# Designing a nanobody against Fusobacterium serine hydroxymethyltransferase

The target is serine hydroxymethyltransferase from Fusobacterium, possibly a single domain of it.

Target sequence: MKWKNKDNGGDIMIKDLKAQAEKAINEVNFRYSRGMKFFLEDLMAVQVCLNETNYSSFKGYLSNKLQNEKIAVPTWINGKKGFMKKY

Starting nanobody, numbered sequentially along the chain: EVQLVESGGGLVQPGGSLRLSCAASDYTSSIFLMGWYRQAPGKGREFVAAILIGGSTAYADSVKGRFTISRDNSKNTVYLQMNSLRAEDTAVYYCAALERGSPRPTYWGQGTQVTVSS

The predicted pose of the binder on its target:
Amino acid sequence: MKWKNKDNGGDIMIKDLKAQAEKAINEVNFRYSRGMKFFLEDLMAVQVCLNETNYSSFKGYLSNKLQNEKIAVPTWINGKKGFMKKY
Amino acid sequence: EVQLVESGGGLVQPGGSLRLSCAASDYTSSIFLMGWYRQAPGKGREFVAAILIGGSTAYADSVKGRFTISRDNSKNTVYLQMNSLRAEDTAVYYCAALERGSPRPTYWGQGTQVTVSS
């Protein structure tokens, strides 16, 4: 499936995915309460969600940063894998 | 199981309007994105519009400015308002939903026919 949005310019560079992940990290750090549970999909742009490769890469990158920076830990939410804000 | 039921298709003259509806059943808490795809005779299925549970939207370039996707969170229903319809919009329109944890649409409706003809 091919998605084109004039505002996003087409292909997503790895730099752009990293920038989107940093925005998501900041949202979790400054706007999420300790103990809040969430899904990574809640932090995605629509265009990332609609591209299977970008969806998978974003999830992997964001998951790793959240855990490595000790911001959130994996948790189960109604039988699906999500995250819980730690700090 | 989530079931998607489309309605609102029909025959309309060029320049006219239609409003499509898609009601989602029971598992809407696991759905984070809903959207519309379409398939014209002899062509592949193509993206039309999508909306995240948080309200963010995206559109195919061919429909931008003419179509509007919206969501009624209280009814787990998405709508596609189609204005300024053209013959090229003639297709079967499918509602689709993405479930959390899946990179592709998990559920599809059966489709509703839209025909734009004089």

Every structure and binding effect described here is a computational prediction, not a measurement.

## Round 1: R104S

Should R104S, in the binder's CDR3, be considered a gain-of-binding substitution?

Result: No, predicted binding is about the same. R104 packs against target E52 and forms a salt bridge with it, whereas serine makes no lasting contact. The pose shifts: binder G101 and S102 lose their backbone hydrogen bonds to target Y55, P103 leaves target E52, and L98 gains target C49. The salt bridge appears dispensable. The starting design remains the parent sequence, the best so far.

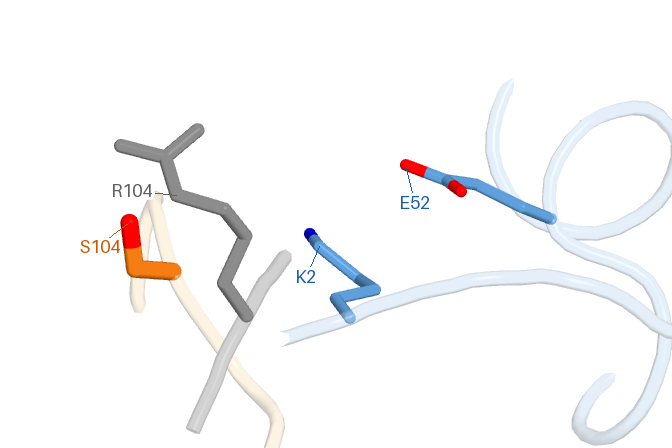
R104S near target K2 and E52, with the old side chain in gray, the new one in orange and target residues in blue. Only one of the repeated predictions is pictured each time, with dashes for its possible hydrogen bonds; a bond that most other predictions lack is treated as absent in the text.

## Round 2: R100G

If the parent sequence acquires R100G in CDR3, which way does binding move?

Result: Downward, the prediction says. R100 lies against target F39 and E41 and pairs with the charge of D42. The glycine variant has no reliable pose. Removing the side chain probably costs that packing and may make the loop floppier. The substitution is dropped.

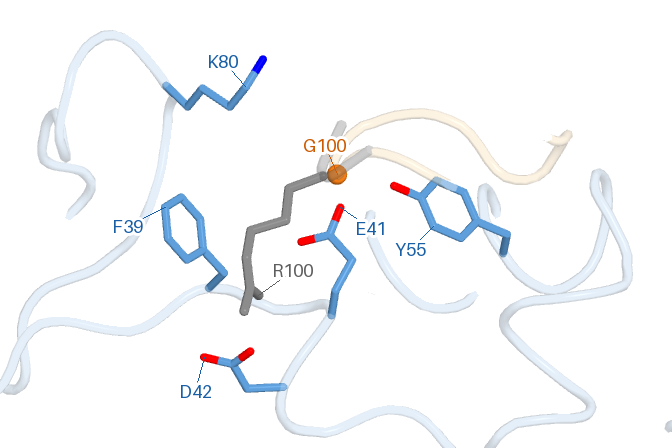
R100G laid onto the earlier design's pose, with target F39, E41 and D42.

## Round 3: G101H

Should the CDR3 variant G101H bind the target worse than the parent sequence?

Result: Yes, it is predicted to bind worse. The backbone of G101 hydrogen-bonds to target E41 and Y55, and with histidine the model cannot place the binder confidently. A rigid ring may fit poorly where the loop runs so close to the target. Glycine stays.

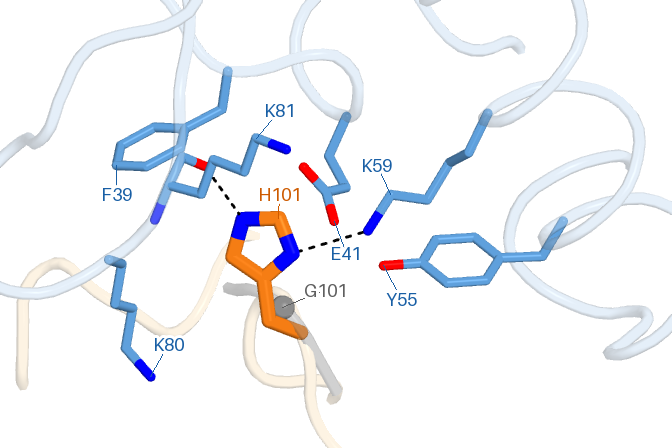
G101H with target E41, Y55, K59, K80 and K81.

## Round 4: R100V

What does R100V in CDR3 do to binding?

Result: It strengthens predicted binding. Valine gives up the salt bridge to target D42 but still packs against F39 and E41, and binder P105 gains contact with target W3. Set beside the glycine result, this suggests that nonpolar packing matters more here than charge. The R100V design becomes the parent sequence.

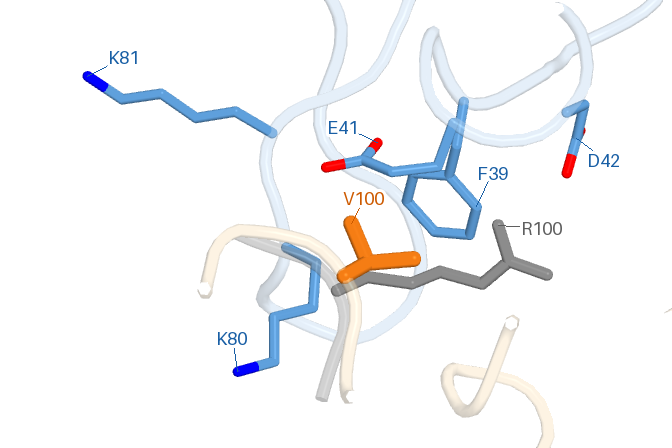
R100V with target F39, E41 and D42.

## Round 5: V100F

How does V100F affect the interaction with the target?

Result: It greatly loosens the modelled interaction. Valine rests on target F39 and E41, while the phenylalanine variant finds no dependable pose. The loop as it stands may not accommodate the ring, but there are no new contacts to confirm that. Valine is retained.

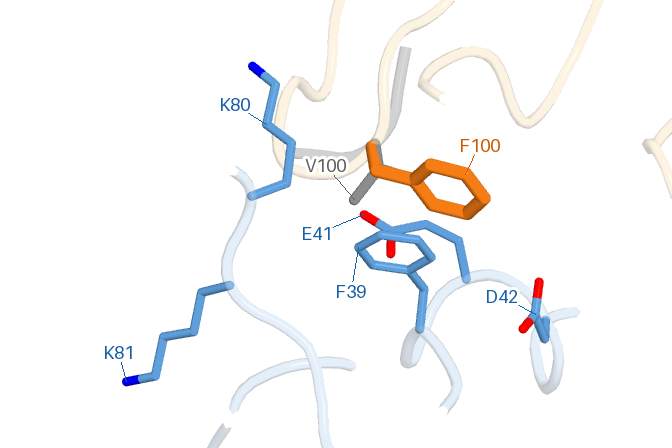
V100F with target F39, E41 and D42.

## Round 6: L33F

Does L33F, in CDR1, count as a gain-of-binding substitution?

Result: No, it is predicted to lose a great deal of binding. L33 packs against C49 on a target helix, and phenylalanine leaves the binder without a trustworthy pose. Both side chains are hydrophobic, so size or shape is the likelier problem. The parent sequence keeps leucine.

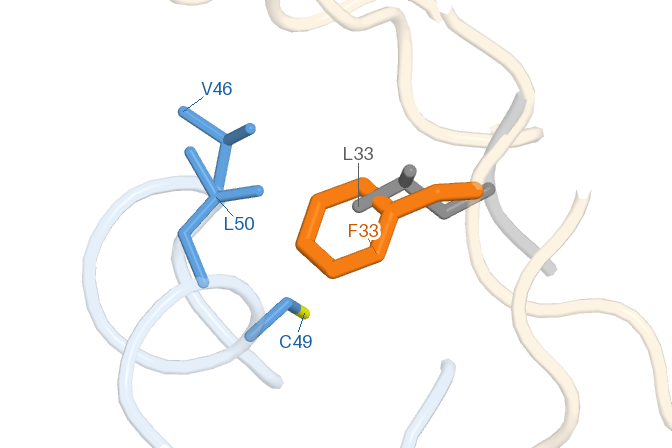
L33F laid onto the earlier design's pose, with target V46, C49 and L50.

## Round 7: A58L

Suppose the parent sequence acquires A58L in CDR2. Where does binding go?

Result: Sharply downward, according to the model. A58 sits against target V46, and no convincing pose emerges with leucine. Alanine's methyl group may be all that fits, with a longer side chain pushing the helix away. A58L is set aside.

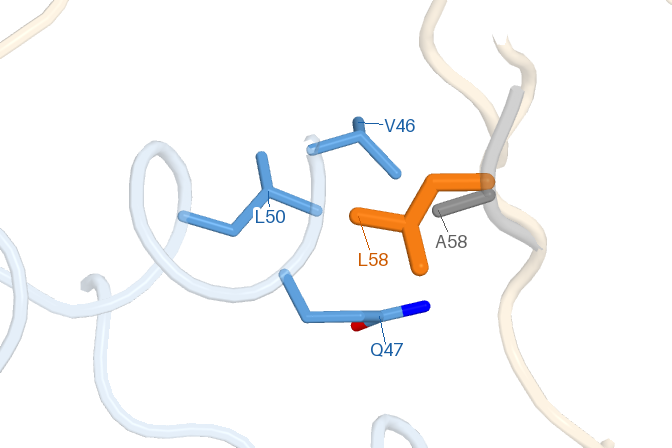
A58L laid onto the earlier design's pose, with target V46, Q47 and L50.

## Round 8: L52K

Is the CDR2 variant L52K expected to bind worse than the parent sequence?

Result: No, it is expected to bind better. Leucine packs against target V46 and C49. Lysine keeps V46, adds packing on M44, and hydrogen-bonds to the target backbone at E41, D42 and M44. Binder L33 meanwhile moves from target C49 to L50.

Lysine seems to suit this site twice over: its hydrocarbon stem covers a nonpolar surface while its charged tip reaches backbone carbonyls that leucine cannot bond with. L52K joins R100V in the parent sequence.

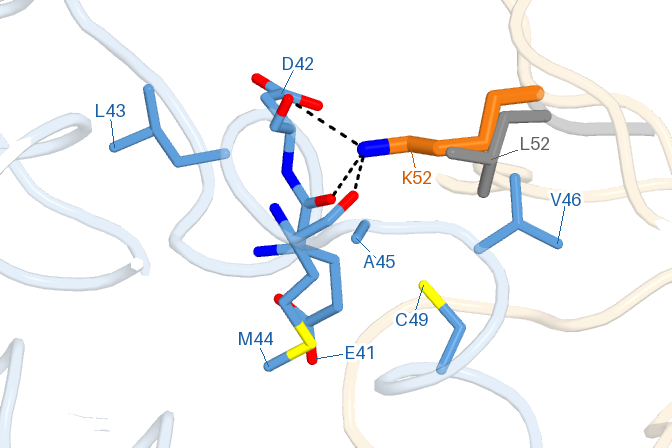
L52K with target E41, D42, M44, V46 and C49.

## Round 9: F32N

What does F32N in CDR1 do to binding?

Result: It weakens predicted binding. The F32 ring packs against target E41 and C49, which asparagine only grazes, and binder E99 loses its contact with target K80. A small polar side chain probably leaves this space underfilled. Phenylalanine stays.

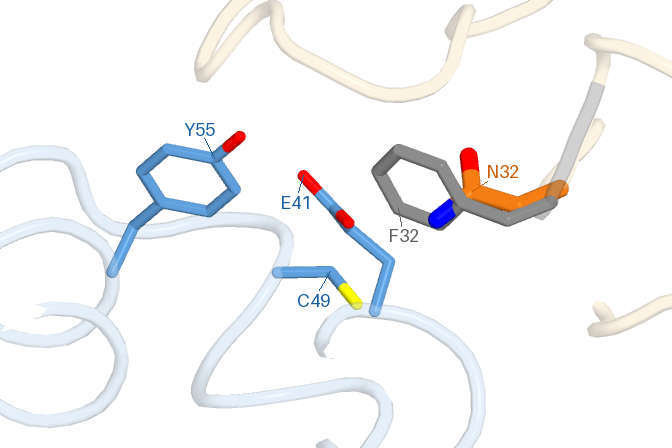
F32N with target E41, C49 and Y55.

## Round 10: K52N and V100R

How do K52N in CDR2 and V100R in CDR3 together affect the interaction?

Result: They loosen the predicted interaction. N52 retains packing on target V46 but loses lysine's backbone hydrogen bonds and its contact with M44. R100 regains the salt bridge to target D42 and touches F39, but does not pack on E41, and the pose shifts. Each substitution removes an earlier gain, so both plausibly contribute, though their shares cannot be separated. Neither is kept.

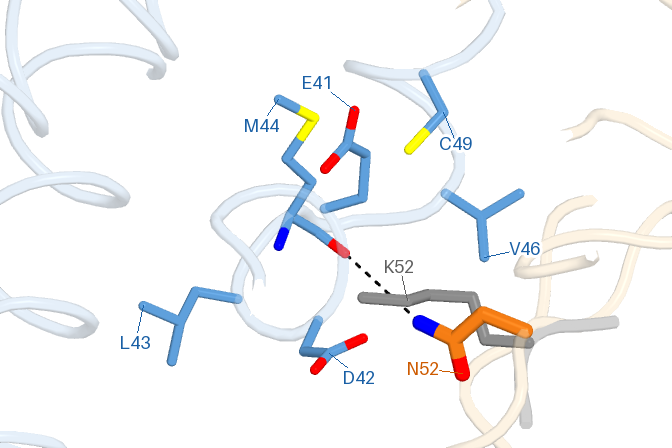
K52N with target E41, D42, M44 and V46.

## Round 11: S29F and V100R

Should S29F in CDR1, combined with V100R, be considered a gain-of-binding change?

Result: No, the computed loss is large. S29 only brushes target F39 and N78, while V100 packs on F39 and E41. In the shifted pose, neither F29 nor R100 holds a stable contact. Binder E99 also leaves target K80, and S102 loses its backbone hydrogen bond to target Y55. S29F is not tested alone, so the blame cannot be divided. The parent sequence is unchanged.

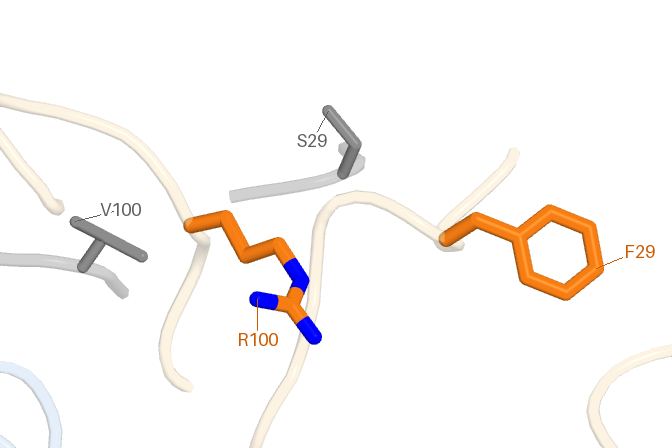
V100R and S29F, with the old binder laid onto the new pose and no target residue close enough to draw.

## Round 12: L33F and G101Y

If the parent sequence acquires both L33F in CDR1 and G101Y in CDR3, which way does binding move?

Result: Steeply downward in the prediction. In the parent sequence, L33 packs on target L50 and the G101 backbone bonds to target E41 and Y55. The double variant cannot be placed with confidence. L33F was already very damaging by itself, so this says little about tyrosine at 101. Both are discarded.

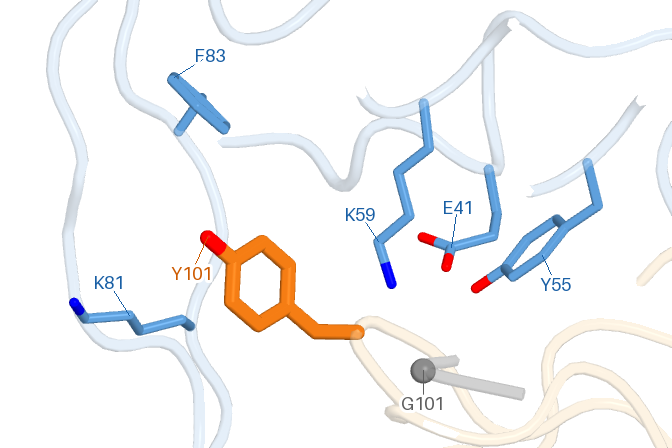
G101Y with target E41, Y55, K59, K81 and F83.

## Round 13: E99W

Should the CDR3 variant E99W bind worse than the parent sequence?

Result: Yes, it is predicted to bind far worse. E99 packs against K80 on a target strand, whereas tryptophan finds no steady partner. Binder R104 adds packing on target E52. Trading an acid beside a lysine for a bulky ring may be unfavorable, but these modest contact changes do not explain so large a drop. Glutamate is retained.

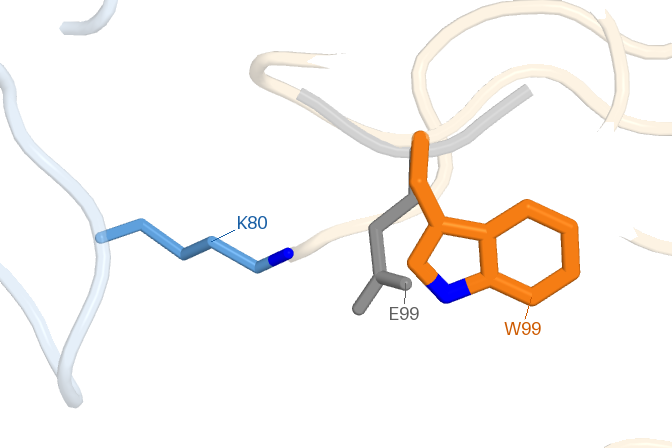
E99W with target K80.

## Round 14: K52V

What does K52V in CDR2 do to binding?

Result: It weakens modelled binding. Valine touches target V46 but loses the packing on M44 and cannot hydrogen-bond to the backbone of E41, D42 and M44. New contacts, from binder L33 to target C49 and from binder S56 to target A45 and V46, do not compensate. This supports the inference that lysine's reach and charged tip are what count. K52 stays.

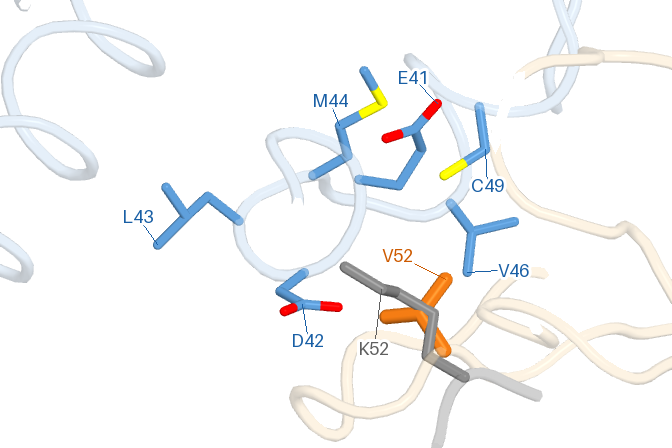
K52V with target E41, D42, M44 and V46.

## Round 15: R104Y

How does R104Y in CDR3 affect the interaction?

Result: The predicted interaction holds about steady. Tyrosine replaces the salt bridge to target E52 with a hydrogen bond and packs against both E52 and W3. Since serine was also neutral, this position seems to tolerate very different side chains. The parent sequence keeps arginine.

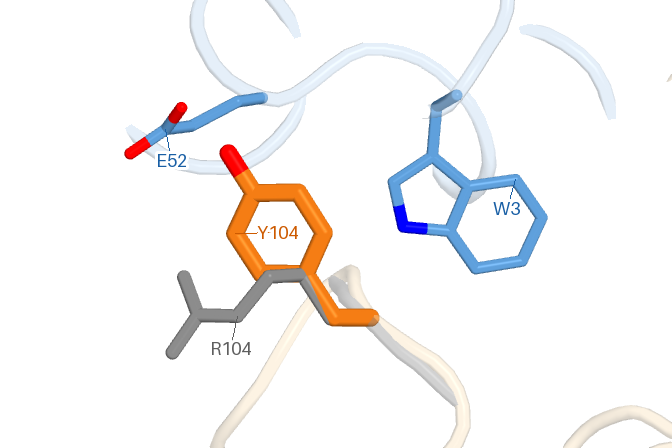
R104Y with target W3 and E52.

## Round 16: P103L

Is P103L, in CDR3, a gain-of-binding substitution?

Result: No, it loses predicted binding. Leucine packs on target E52 and Y55 just as proline does, although binder E99 loses target K80. The local contacts offer no explanation; proline's ring may help hold the loop in shape. P103 remains.

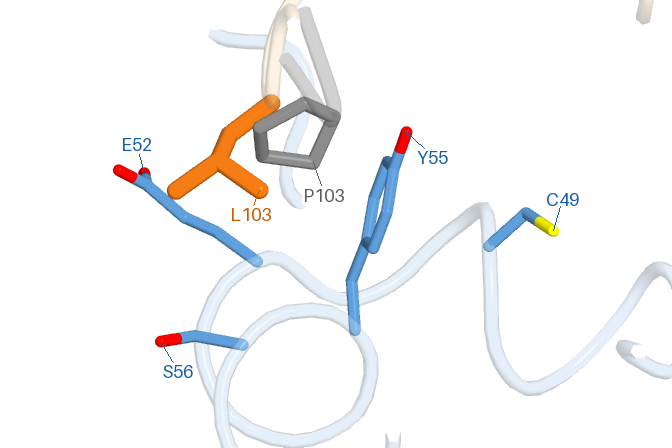
P103L with target C49, E52, Y55 and S56.

## Round 17: V100F and G101N

If CDR3 of the parent sequence acquires V100F and G101N together, where does binding go?

Result: Upward, by the model's estimate. F100 packs on target F39 and E41, as valine did. N101 keeps the backbone hydrogen bond to target E41 and loses the one to Y55, but now packs on K80 and K81 and hydrogen-bonds to the K81 backbone. As the pose shifts, binder A50, A58 and R104 gain packing on target L50, Q47 and E52 respectively, while E99 leaves K80.

V100F alone was strongly unfavorable in round 5, before K52 was present, so its effect appears to depend on context. Asparagine may anchor the loop to the target strand in a way that suits the ring, but G101N is not tested alone and neither substitution can claim the credit. Both enter the parent sequence.

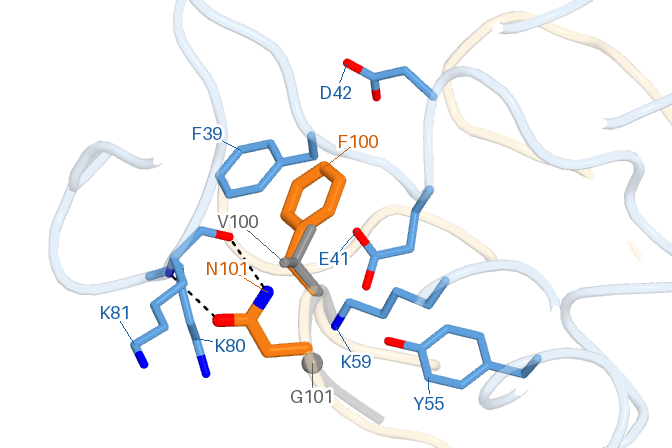
G101N and V100F with target F39, E41, Y55, K80 and K81.

## Round 18: N101D

Should the CDR3 variant N101D bind worse than the parent sequence?

Result: Yes, worse binding is predicted. Aspartate preserves asparagine's contacts with target E41, K80 and K81 and even adds a salt bridge to K59. However, binder A50 and A58 lose their packing on target L50 and Q47. The cost of burying a charge near target E41 may outweigh the new pairing. Asparagine is kept.

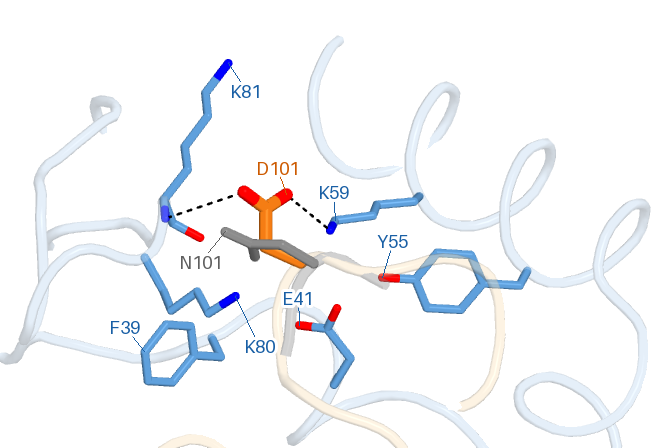
N101D with target E41, K59, K80 and K81.

## The best design

The round 17 design is the best overall. It differs from the start by L52K, R100F and G101N, has a confidently modelled interface, and is predicted to bind far better.

Final sequence: EVQLVESGGGLVQPGGSLRLSCAASDYTSSIFLMGWYRQAPGKGREFVAAIKIGGSTAYADSVKGRFTISRDNSKNTVYLQMNSLRAEDTAVYYCAALEFNSPRPTYWGQGTQVTVSS

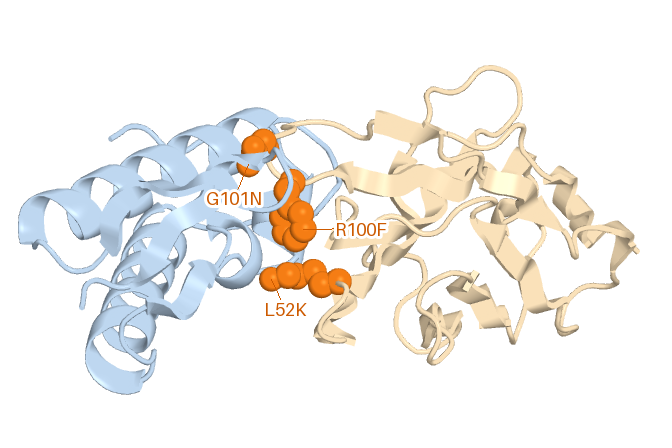
The final complex, with the target in pale blue, the binder in pale orange and side chains that differ from the start as orange spheres.

## What this target wants from a binder

The predictions favor close nonpolar packing on the target's helical V46, C49 and L50, supplied by binder F32, L33, F47, A50, A58 and L98. They favor a ring at 32, leucine over phenylalanine at 33, and alanine over leucine at 58. At binder position 52 they favor lysine, which reaches the target backbone at E41, D42 and M44.

In CDR3, they favor a hydrophobic residue at 100 against target F39 and E41: valine, or phenylalanine when accompanied by N101 and K52. At 101, neutral asparagine against target K80 and K81 does better than aspartate. The S102 backbone and P103 engage target Y55, while position 104 is permissive.

The predictions argue against extra bulk at 33 and 58, tryptophan at 99, glycine at 100, histidine at 101 and leucine at 103. They also caution against chasing salt bridges, since those to target D42, E52 and K59 bring no net predicted advantage.